User: The target is the ascorbate-specific PTS system EIIA component from Mycoplasma pneumoniae: MTKLDFKAVLKQHHTVRLHQTAQDWKQAIQLCIHPLIAAKLVQPAYFDDILKSVAQYGPYFIIAENVAMPHAQNNGTVQQNCFSLVTLKEPVYFDNDPRPVRLLIGLAATSAAIHTTEALPQIAALVEDTQVVKDLLDCCDETSLFAVIDRVNLHKYLT
The starting design is a 90-residue minibinder: MKEEVIKVVKKKLKELLEEGKLEEEYREMAKKYAEHIIKRVRKAPSEEDLKDYLRFQINLLNFILVEGDFDDESVKEIRELMKEFANFAK

Predicted structure:
């Protein structure tokens, strides 16, 4: 049994989209989630679940400077644990929130335990360093993107 | 400041494990999380770096609270840790 691996999932399902344009935060989330829907990793209703979470809790998944991690609890809409990664040319802003967002890491987990104990620690390890985030935002292709990811010990919170 | 933060982390971990009703995998994660924070706090190169790190941890803990299905006592202890971090990061 193989533990969830951030880089492997992005490669396997081809869910990286660089230097995209979004008119608003809903489109930015849609850019994150559409690849997961197209690969049949989540059902279309998962996008709606994320919008409901934002309505209920606000943009709680803005976790670092420029970084959002769109996510909803699995209500039967998540078929496989998965990630997407989107960078934007220009930032988007959530309603009544001054924090810009240019890096979005879509996250879908089949359970809360997998989310908290496997998925989130890898993302936290990646984005806690603001220079890593800046380097990710500058990447123009997947080769350079994965090279930046490879510089980080994604398991630092797990060991 | 470092010593005070470490004290708070150790105290709040103990209270979370004693007062909360975390499932076993969350208990192990909480222990590893606390060990990592303590190591990182000890290595902080400046007070400014430490405050930035604590602000990131507040955001991470808030995300965990929204996404998790924790008992009321665990929620209380995690929110108190967040408040302590916020006080240090002023």
């Amino acid at each position: 049994m193989t533990k969830l691996d951030f880089k492997a999932v992005l490669k396997q399902h081809h869910t990286v989209r660089l230097h995209q344009t979004a008119q608003d935060w809903k489109q930015a989330i849609q850019l994150c989630i559409h690849p997961l829907i197209a690969a049949k990793l989540v059902q279309p209703a998962y996008f709606d679940d994320i919008l409901k979470s934002v309505a209920q809790y606000g943009p709680y998944f803005i976790i670092a400077e420029n970084v959002a991690m769109p996510h909803a609890q699995n209500n039967g809409t998540v078929q496989q644990n998965c990630f997407s990664l989107v960078t934007l040319k220009e930032p988007v802003y959530f309603d009544n929130d001054p924090r810009p967002v240019r890096l979005l890491i879509g996250l879908a987990a089949t359970s809360a335990a997998i989310h908290t104990t496997e998925a989130l620690p890898q993302i936290a390890a990646l984005v806690e360093d603001t220079q890593v985030v800046k380097d990710l935002l500058d990447c123009c292709d997947e080769t350079s993107l994965f090279a930046v990811i490879d510089r980080v010990n994604l398991h630092k919170y797990l060991t | 400041m470092k010593e005070e933060v470490i004290k708070v982390v150790k105290k709040k971990l103990k209270e979370l494990l004693e007062e909360g009703k975390l499932e076993e995998e969350y208990r192990e994660m909480a222990k590893k999380y606390a060990e990592h924070i303590i190591k990182r706090v000890r290595k902080a190169p400046s007070e400014e770096d430490l405050k930035d790190y604590l602000r990131f941890q507040i955001n991470l803990l808030n995300f965990i609270l929204v996404e998790g299905d924790f008992d009321d006592e665990s929620v209380k202890e995690i929110r108190e840790l967040m408040k302590e971090f916020a006080n240090f990061a002023k």
Where do they meet?

Model: The binder's helix 2 lies against target Thr116, Thr117, Pro121 and Tyr157. Helix 3 spans target Leu120 and Ala124, on a helix, and Tyr60, Ile63 and His71, in loops. All structures and shifts in binding here are computed, with no measurement to confirm them.

User: Should I prioritize Asn59→Ile?

Model: No, predicted binding falls sharply, and the start remains the incumbent. On helix 3, Asn59 hydrogen-bonds to the backbone of target Ile63. Isoleucine still touches that residue, but its side chain cannot form the bond, which probably explains the loss.

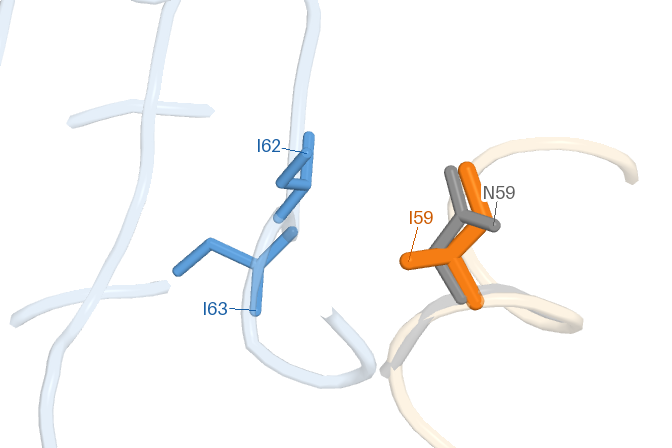
Asn59→Ile beside target Ile62 and Ile63, with the old side chain gray, the new one orange and target residues blue. Only one of the repeated predictions is pictured each time, with dashes for its possible hydrogen bonds; some don't hold up in repeat predictions, and the text doesn't count them.

User: Does Tyr33→Met/Ile37→Val cost us any binding?

Model: No, it gains predicted binding and becomes the incumbent. On helix 2, methionine rests against target Tyr157 as tyrosine does, while position 37 has no lasting target contact. Flexible methionine may fit better, but neither change is tested alone.

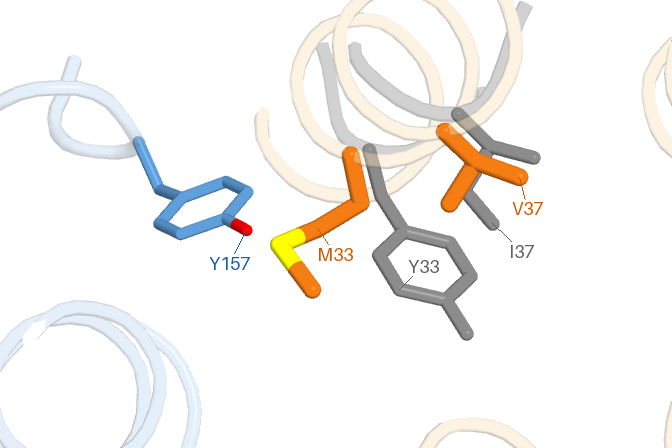
Tyr33→Met/Ile37→Val with target Tyr157.

User: Tell me plainly whether Val66→Ile/Gly68→Asn helps or harms.

Model: It helps in the prediction, and both changes carry forward. The larger Ile66 keeps valine's contacts with target Tyr57 and Tyr60, and loop residue Asn68 adds a hydrogen bond to target Thr116. Either could supply the gain.

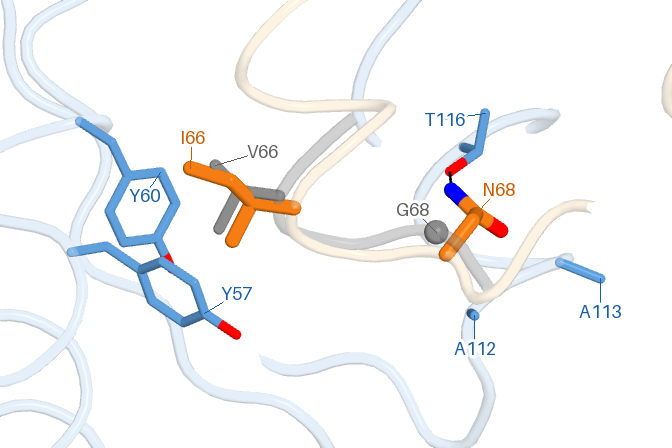
Val66→Ile/Gly68→Asn with target Tyr57, Tyr60 and Thr116.

User: Does Met29→Ala/Leu60→Ile weaken the interaction?

Model: No, the modelled interaction tightens, making this variant the incumbent. Ala29 keeps target Thr117 but loses Thr116; Ile60 keeps target Ile63 and Leu120 but loses Ala124. Binder Met33 gains contact with target Pro121 and a backbone hydrogen bond with Tyr157, so helix 2 may settle closer.

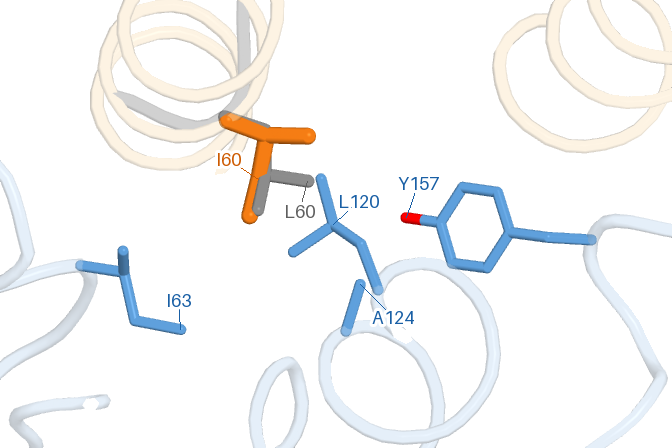
Leu60→Ile with target Ile63, Leu120 and Ala124.

User: Does binding get worse or better with Glu25→Val/Lys90→Ala?

Model: Most likely neither, by prediction, so the incumbent stays. Val25 sits against target Ala113, which glutamate only grazes, and terminal position 90 has no stable target contact either way.

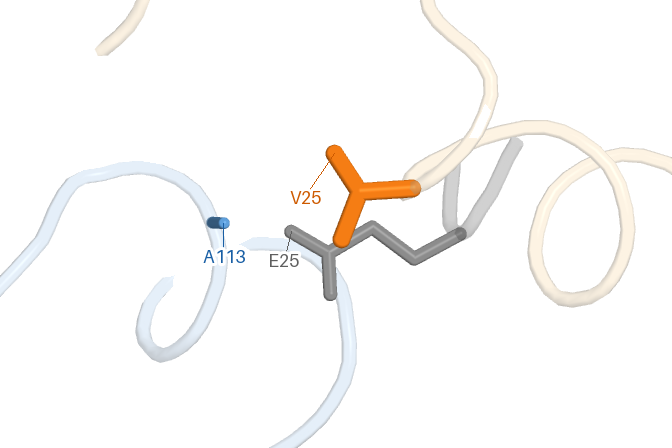
Glu25→Val with target Ala113.

User: If we make Tyr53→Phe/Glu67→Asp, do we lose affinity?

Model: No, predicted affinity is kept, though the variant is not adopted. Phe53 lacks the hydroxyl that bonds to target Tyr157. Asp67 retains the negative charge and the hydrogen bond to target His71, and adds one to His115.

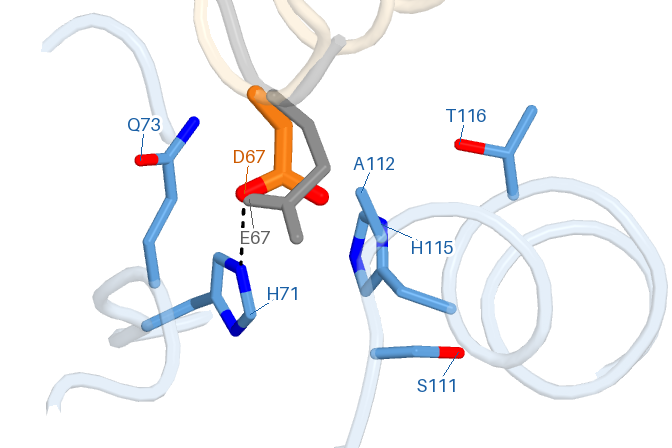
Glu67→Asp with target His71, Gln73 and His115.

User: Is Glu25→His/Ala29→Ile worth prioritizing?

Model: No, predicted binding falls. His25 meets target Ala113 and Ile29 reaches target Pro121 and Tyr157, but binder Met33 loses its Pro121 contact and backbone bond. Bulk at 29 may hold helix 2 away.

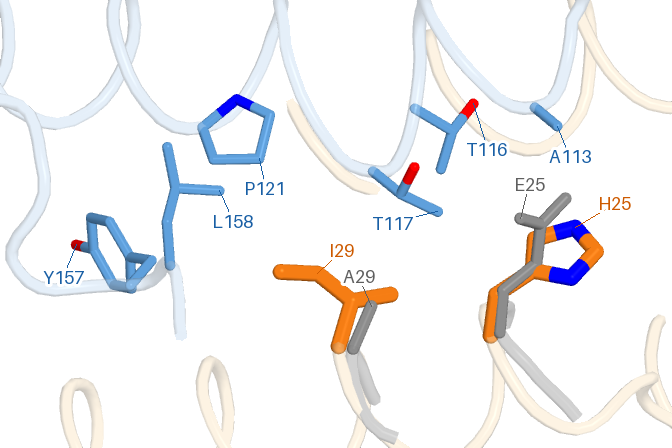
Glu25→His/Ala29→Ile with target Ala113, Thr117, Pro121 and Tyr157.

User: Does His36→Gln/Glu67→Ile cost us anything?

Model: Yes, a little predicted binding is lost. Position 36 gives up its hydrogen bond to target Glu128, and nonpolar Ile67 cannot bond to target His71, though its backbone still bonds to Gln73. Either loss could contribute.

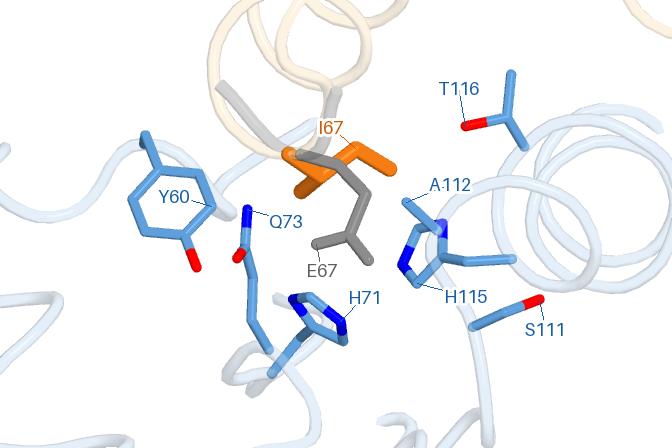
Glu67→Ile with target His71, Gln73 and His115.

User: Does Ile60→Tyr help or harm?

Model: It harms predicted binding badly. The ring keeps target Ile63 and Leu120 and adds Ala124, but binder Met33 and Tyr53 lose their hydrogen bonds to target Tyr157. Tyrosine is probably too large for this nonpolar patch.

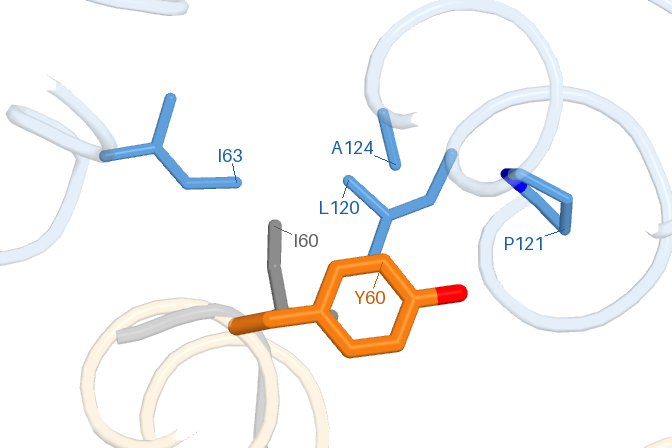
Binder Ile60→Tyr with target Ile63, Leu120 and Ala124.

User: Does Phe63→Gln/Glu67→Asp weaken the interaction?

Model: No, the computed interaction is essentially unaffected, and the incumbent stands. Gln63 loses the ring's contacts with target Met69, His71, His115 and Leu120 but bonds to the backbone of target Tyr60. Asp67 bonds to target Tyr60, His71 and His115, so polar contacts may offset lost packing.

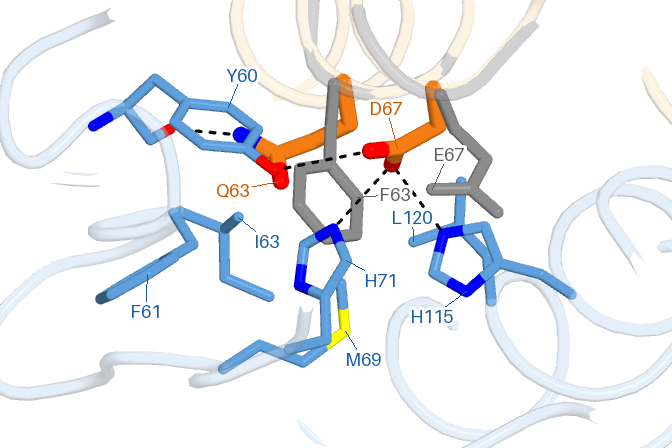
Phe63→Gln/Glu67→Asp with target Tyr60, His71 and His115.

User: Is binding worse or better with Glu67→Gln?

Model: Worse, the prediction says. Glutamine keeps the hydrogen bond to target His71 and adds one to Tyr60, so local contacts don't explain it. The missing charge may matter here, as may the bonds to target Tyr157 that binder Met33 and Gln57 lose.

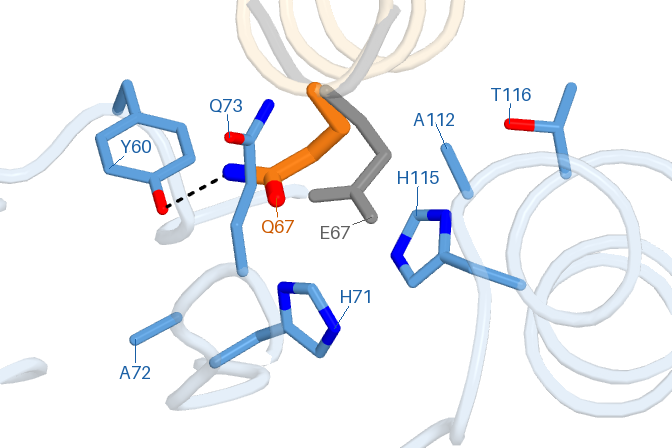
Glu67→Gln with target Tyr60, His71 and His115.

User: Do we lose affinity with Lys32→Glu/His36→Lys?

Model: Yes, predicted affinity falls steeply. Position 32 shifts from target Leu158 to Thr159, and position 36 trades its bond to target Glu128 for backbone bonds at Lys156 and Leu158. Binder Tyr26 also loses target Ala113 and Thr116, suggesting that the pair repositions helix 2.

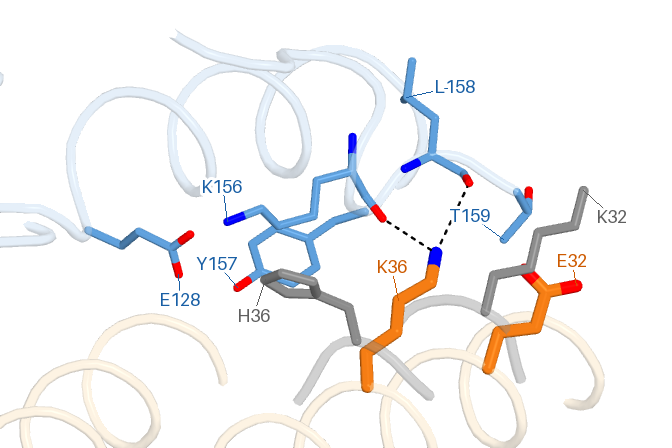
Lys32→Glu/His36→Lys with target Glu128, Lys156, Leu158 and Thr159.

User: Should I prioritize Phe63→Asp/Glu67→Ile?

Model: There is no particular reason to; predicted binding is about unchanged. Asp63 gives up the ring's packing but hydrogen-bonds to target His71 and His115, while Ile67 loses the His71 bond. One carboxylate may be standing in for the other.

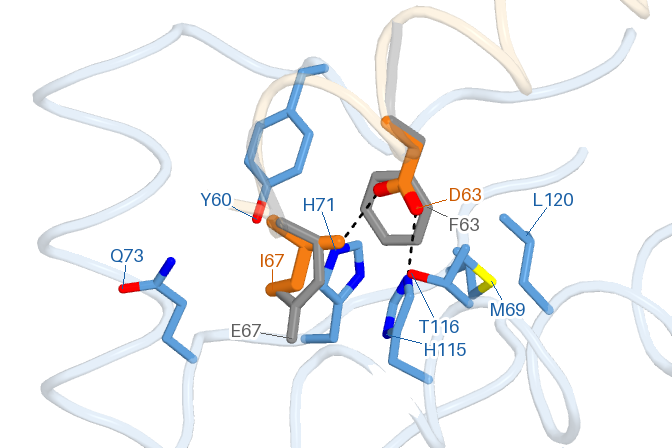
Phe63→Asp/Glu67→Ile with target His71, Gln73 and His115.

User: Is there a cost to Phe63→Tyr/Glu67→Gln?

Model: No, predicted binding holds, and so does the incumbent. Tyr63 keeps most ring contacts and adds a hydrogen bond to the backbone of target Met69; Gln67 bonds to target Tyr60 and His71. Since Gln67 alone fares worse, tyrosine appears to compensate.

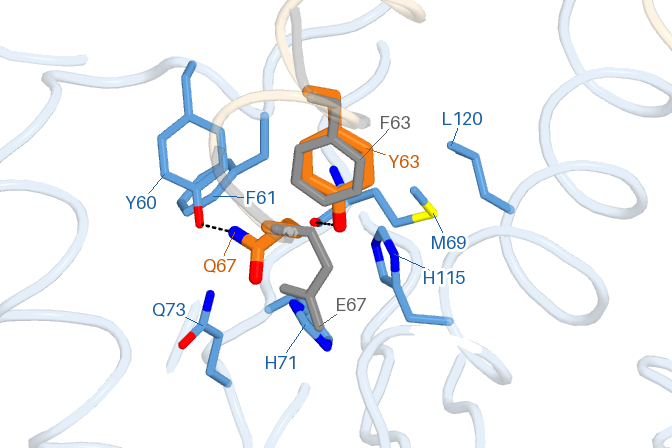
Phe63→Tyr/Glu67→Gln with target Tyr60, Met69 and His71.

User: Tell me plainly whether Ala29→Phe helps or harms.

Model: It harms predicted binding. The ring adds target Thr116 and Pro121 to alanine's Thr117 contact, but binder Met33 loses Pro121 and its backbone bond to target Tyr157. As with isoleucine here, crowding is a plausible cause.

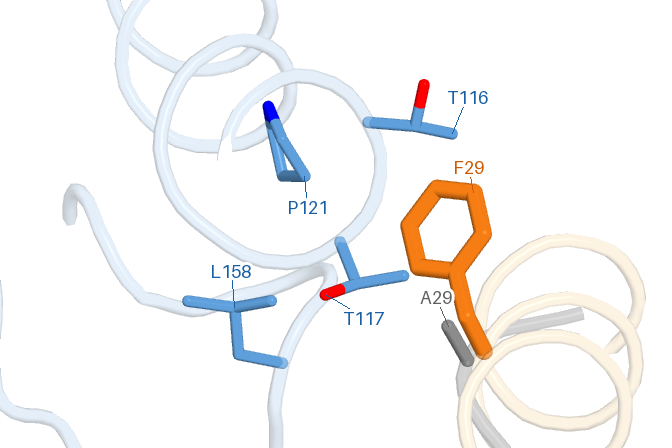
Ala29→Phe with target Thr116, Thr117 and Pro121.

User: Does Tyr26→Leu/Asn59→Val weaken the interaction?

Model: Yes, the modelled interaction weakens greatly. Both replacements still touch the target, but hydrogen bonds to its backbone vanish: from binder Tyr26 to Ala113, and from binder Asn59 to Ile63. This echoes Asn59→Ile, though Tyr26's share is unknown.

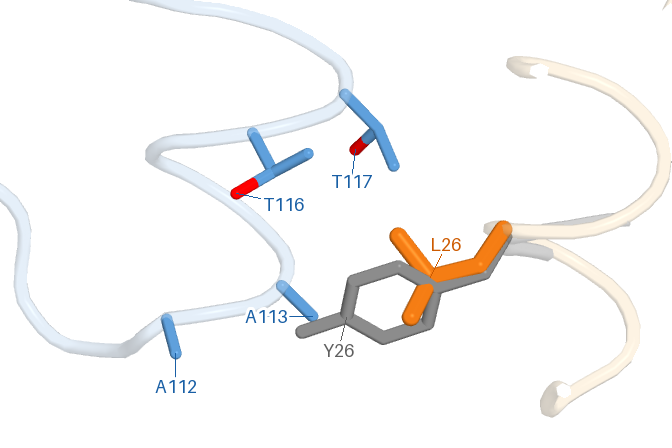
Tyr26→Leu with target Ala113 and Thr116.

User: Does binding get worse or better with Phe63→Val?

Model: Slightly better, by prediction, and this variant becomes the incumbent. Of the ring's partners, valine keeps only target Tyr60. Binder Glu67 loses target His71 and settles against Gln73. These contacts don't explain the gain.

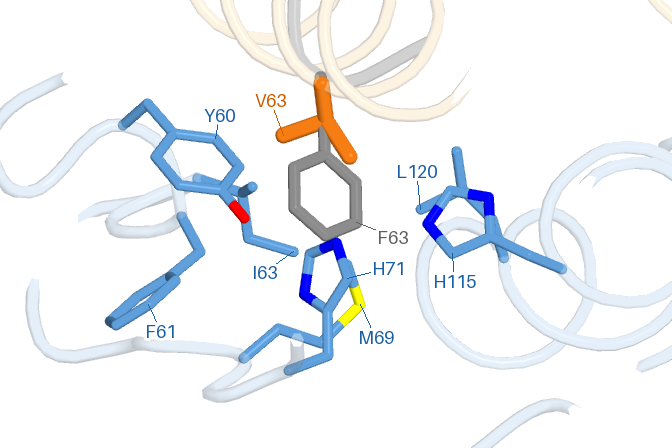
Binder Phe63→Val with target Tyr60, Met69 and His71.

User: If we make Tyr53→Phe/Ile60→Leu, do we lose affinity?

Model: No, expected affinity is kept, without displacing the incumbent. Phe53 loses the hydrogen bond to target Tyr157, while Leu60 keeps target Ile63 and Leu120 and regains Ala124.

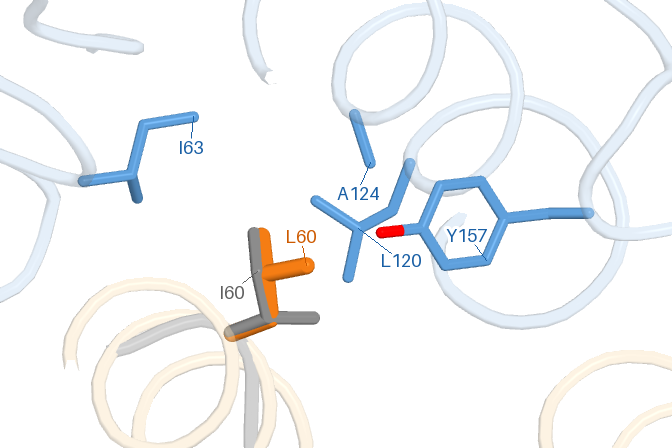
Ile60→Leu with target Ile63, Leu120 and Ala124.

User: Which design is best overall?

Model: The one carrying Met29→Ala/Tyr33→Met/Ile37→Val/Leu60→Ile/Phe63→Val/Val66→Ile/Gly68→Asn. It is predicted to bind far better than the start, with a confidently modelled interface.
Its sequence is: MKEEVIKVVKKKLKELLEEGKLEEEYREAAKKMAEHVIKRVRKAPSEEDLKDYLRFQINILNVILIENDFDDESVKEIRELMKEFANFAK

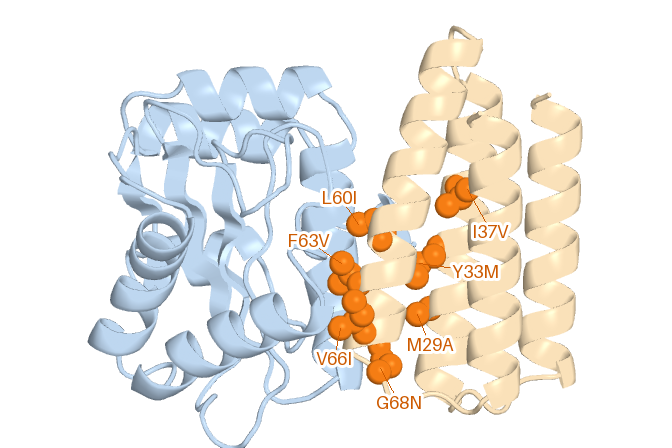
The final complex, with the target pale blue, the binder pale orange and side chains that differ from the start as orange spheres.

User: What does this target want from a binder?

Model: On helix 3, the predictions favor Asn59 bonding to the backbone of target Ile63, and isoleucine or leucine at 60 against target Leu120. Binder Phe56 packs broadly nearby, though no variant tests it. Position 63 needs no ring, with valine slightly ahead. Position 67 suits an acidic residue near target His115, although changes at 63 can apparently make up for its absence. Binder Ile66 and Asn68 are favored as a pair.

On helix 2, they favor a small residue at 29, methionine at 33 against target Pro121 and Tyr157, and keeping binder Tyr26, Lys32 and His36, with much of that evidence coming from paired changes. They disfavor nonpolar replacements at 59, bulk at 29, tyrosine at 60, glutamine alone at 67, and Lys32→Glu/His36→Lys.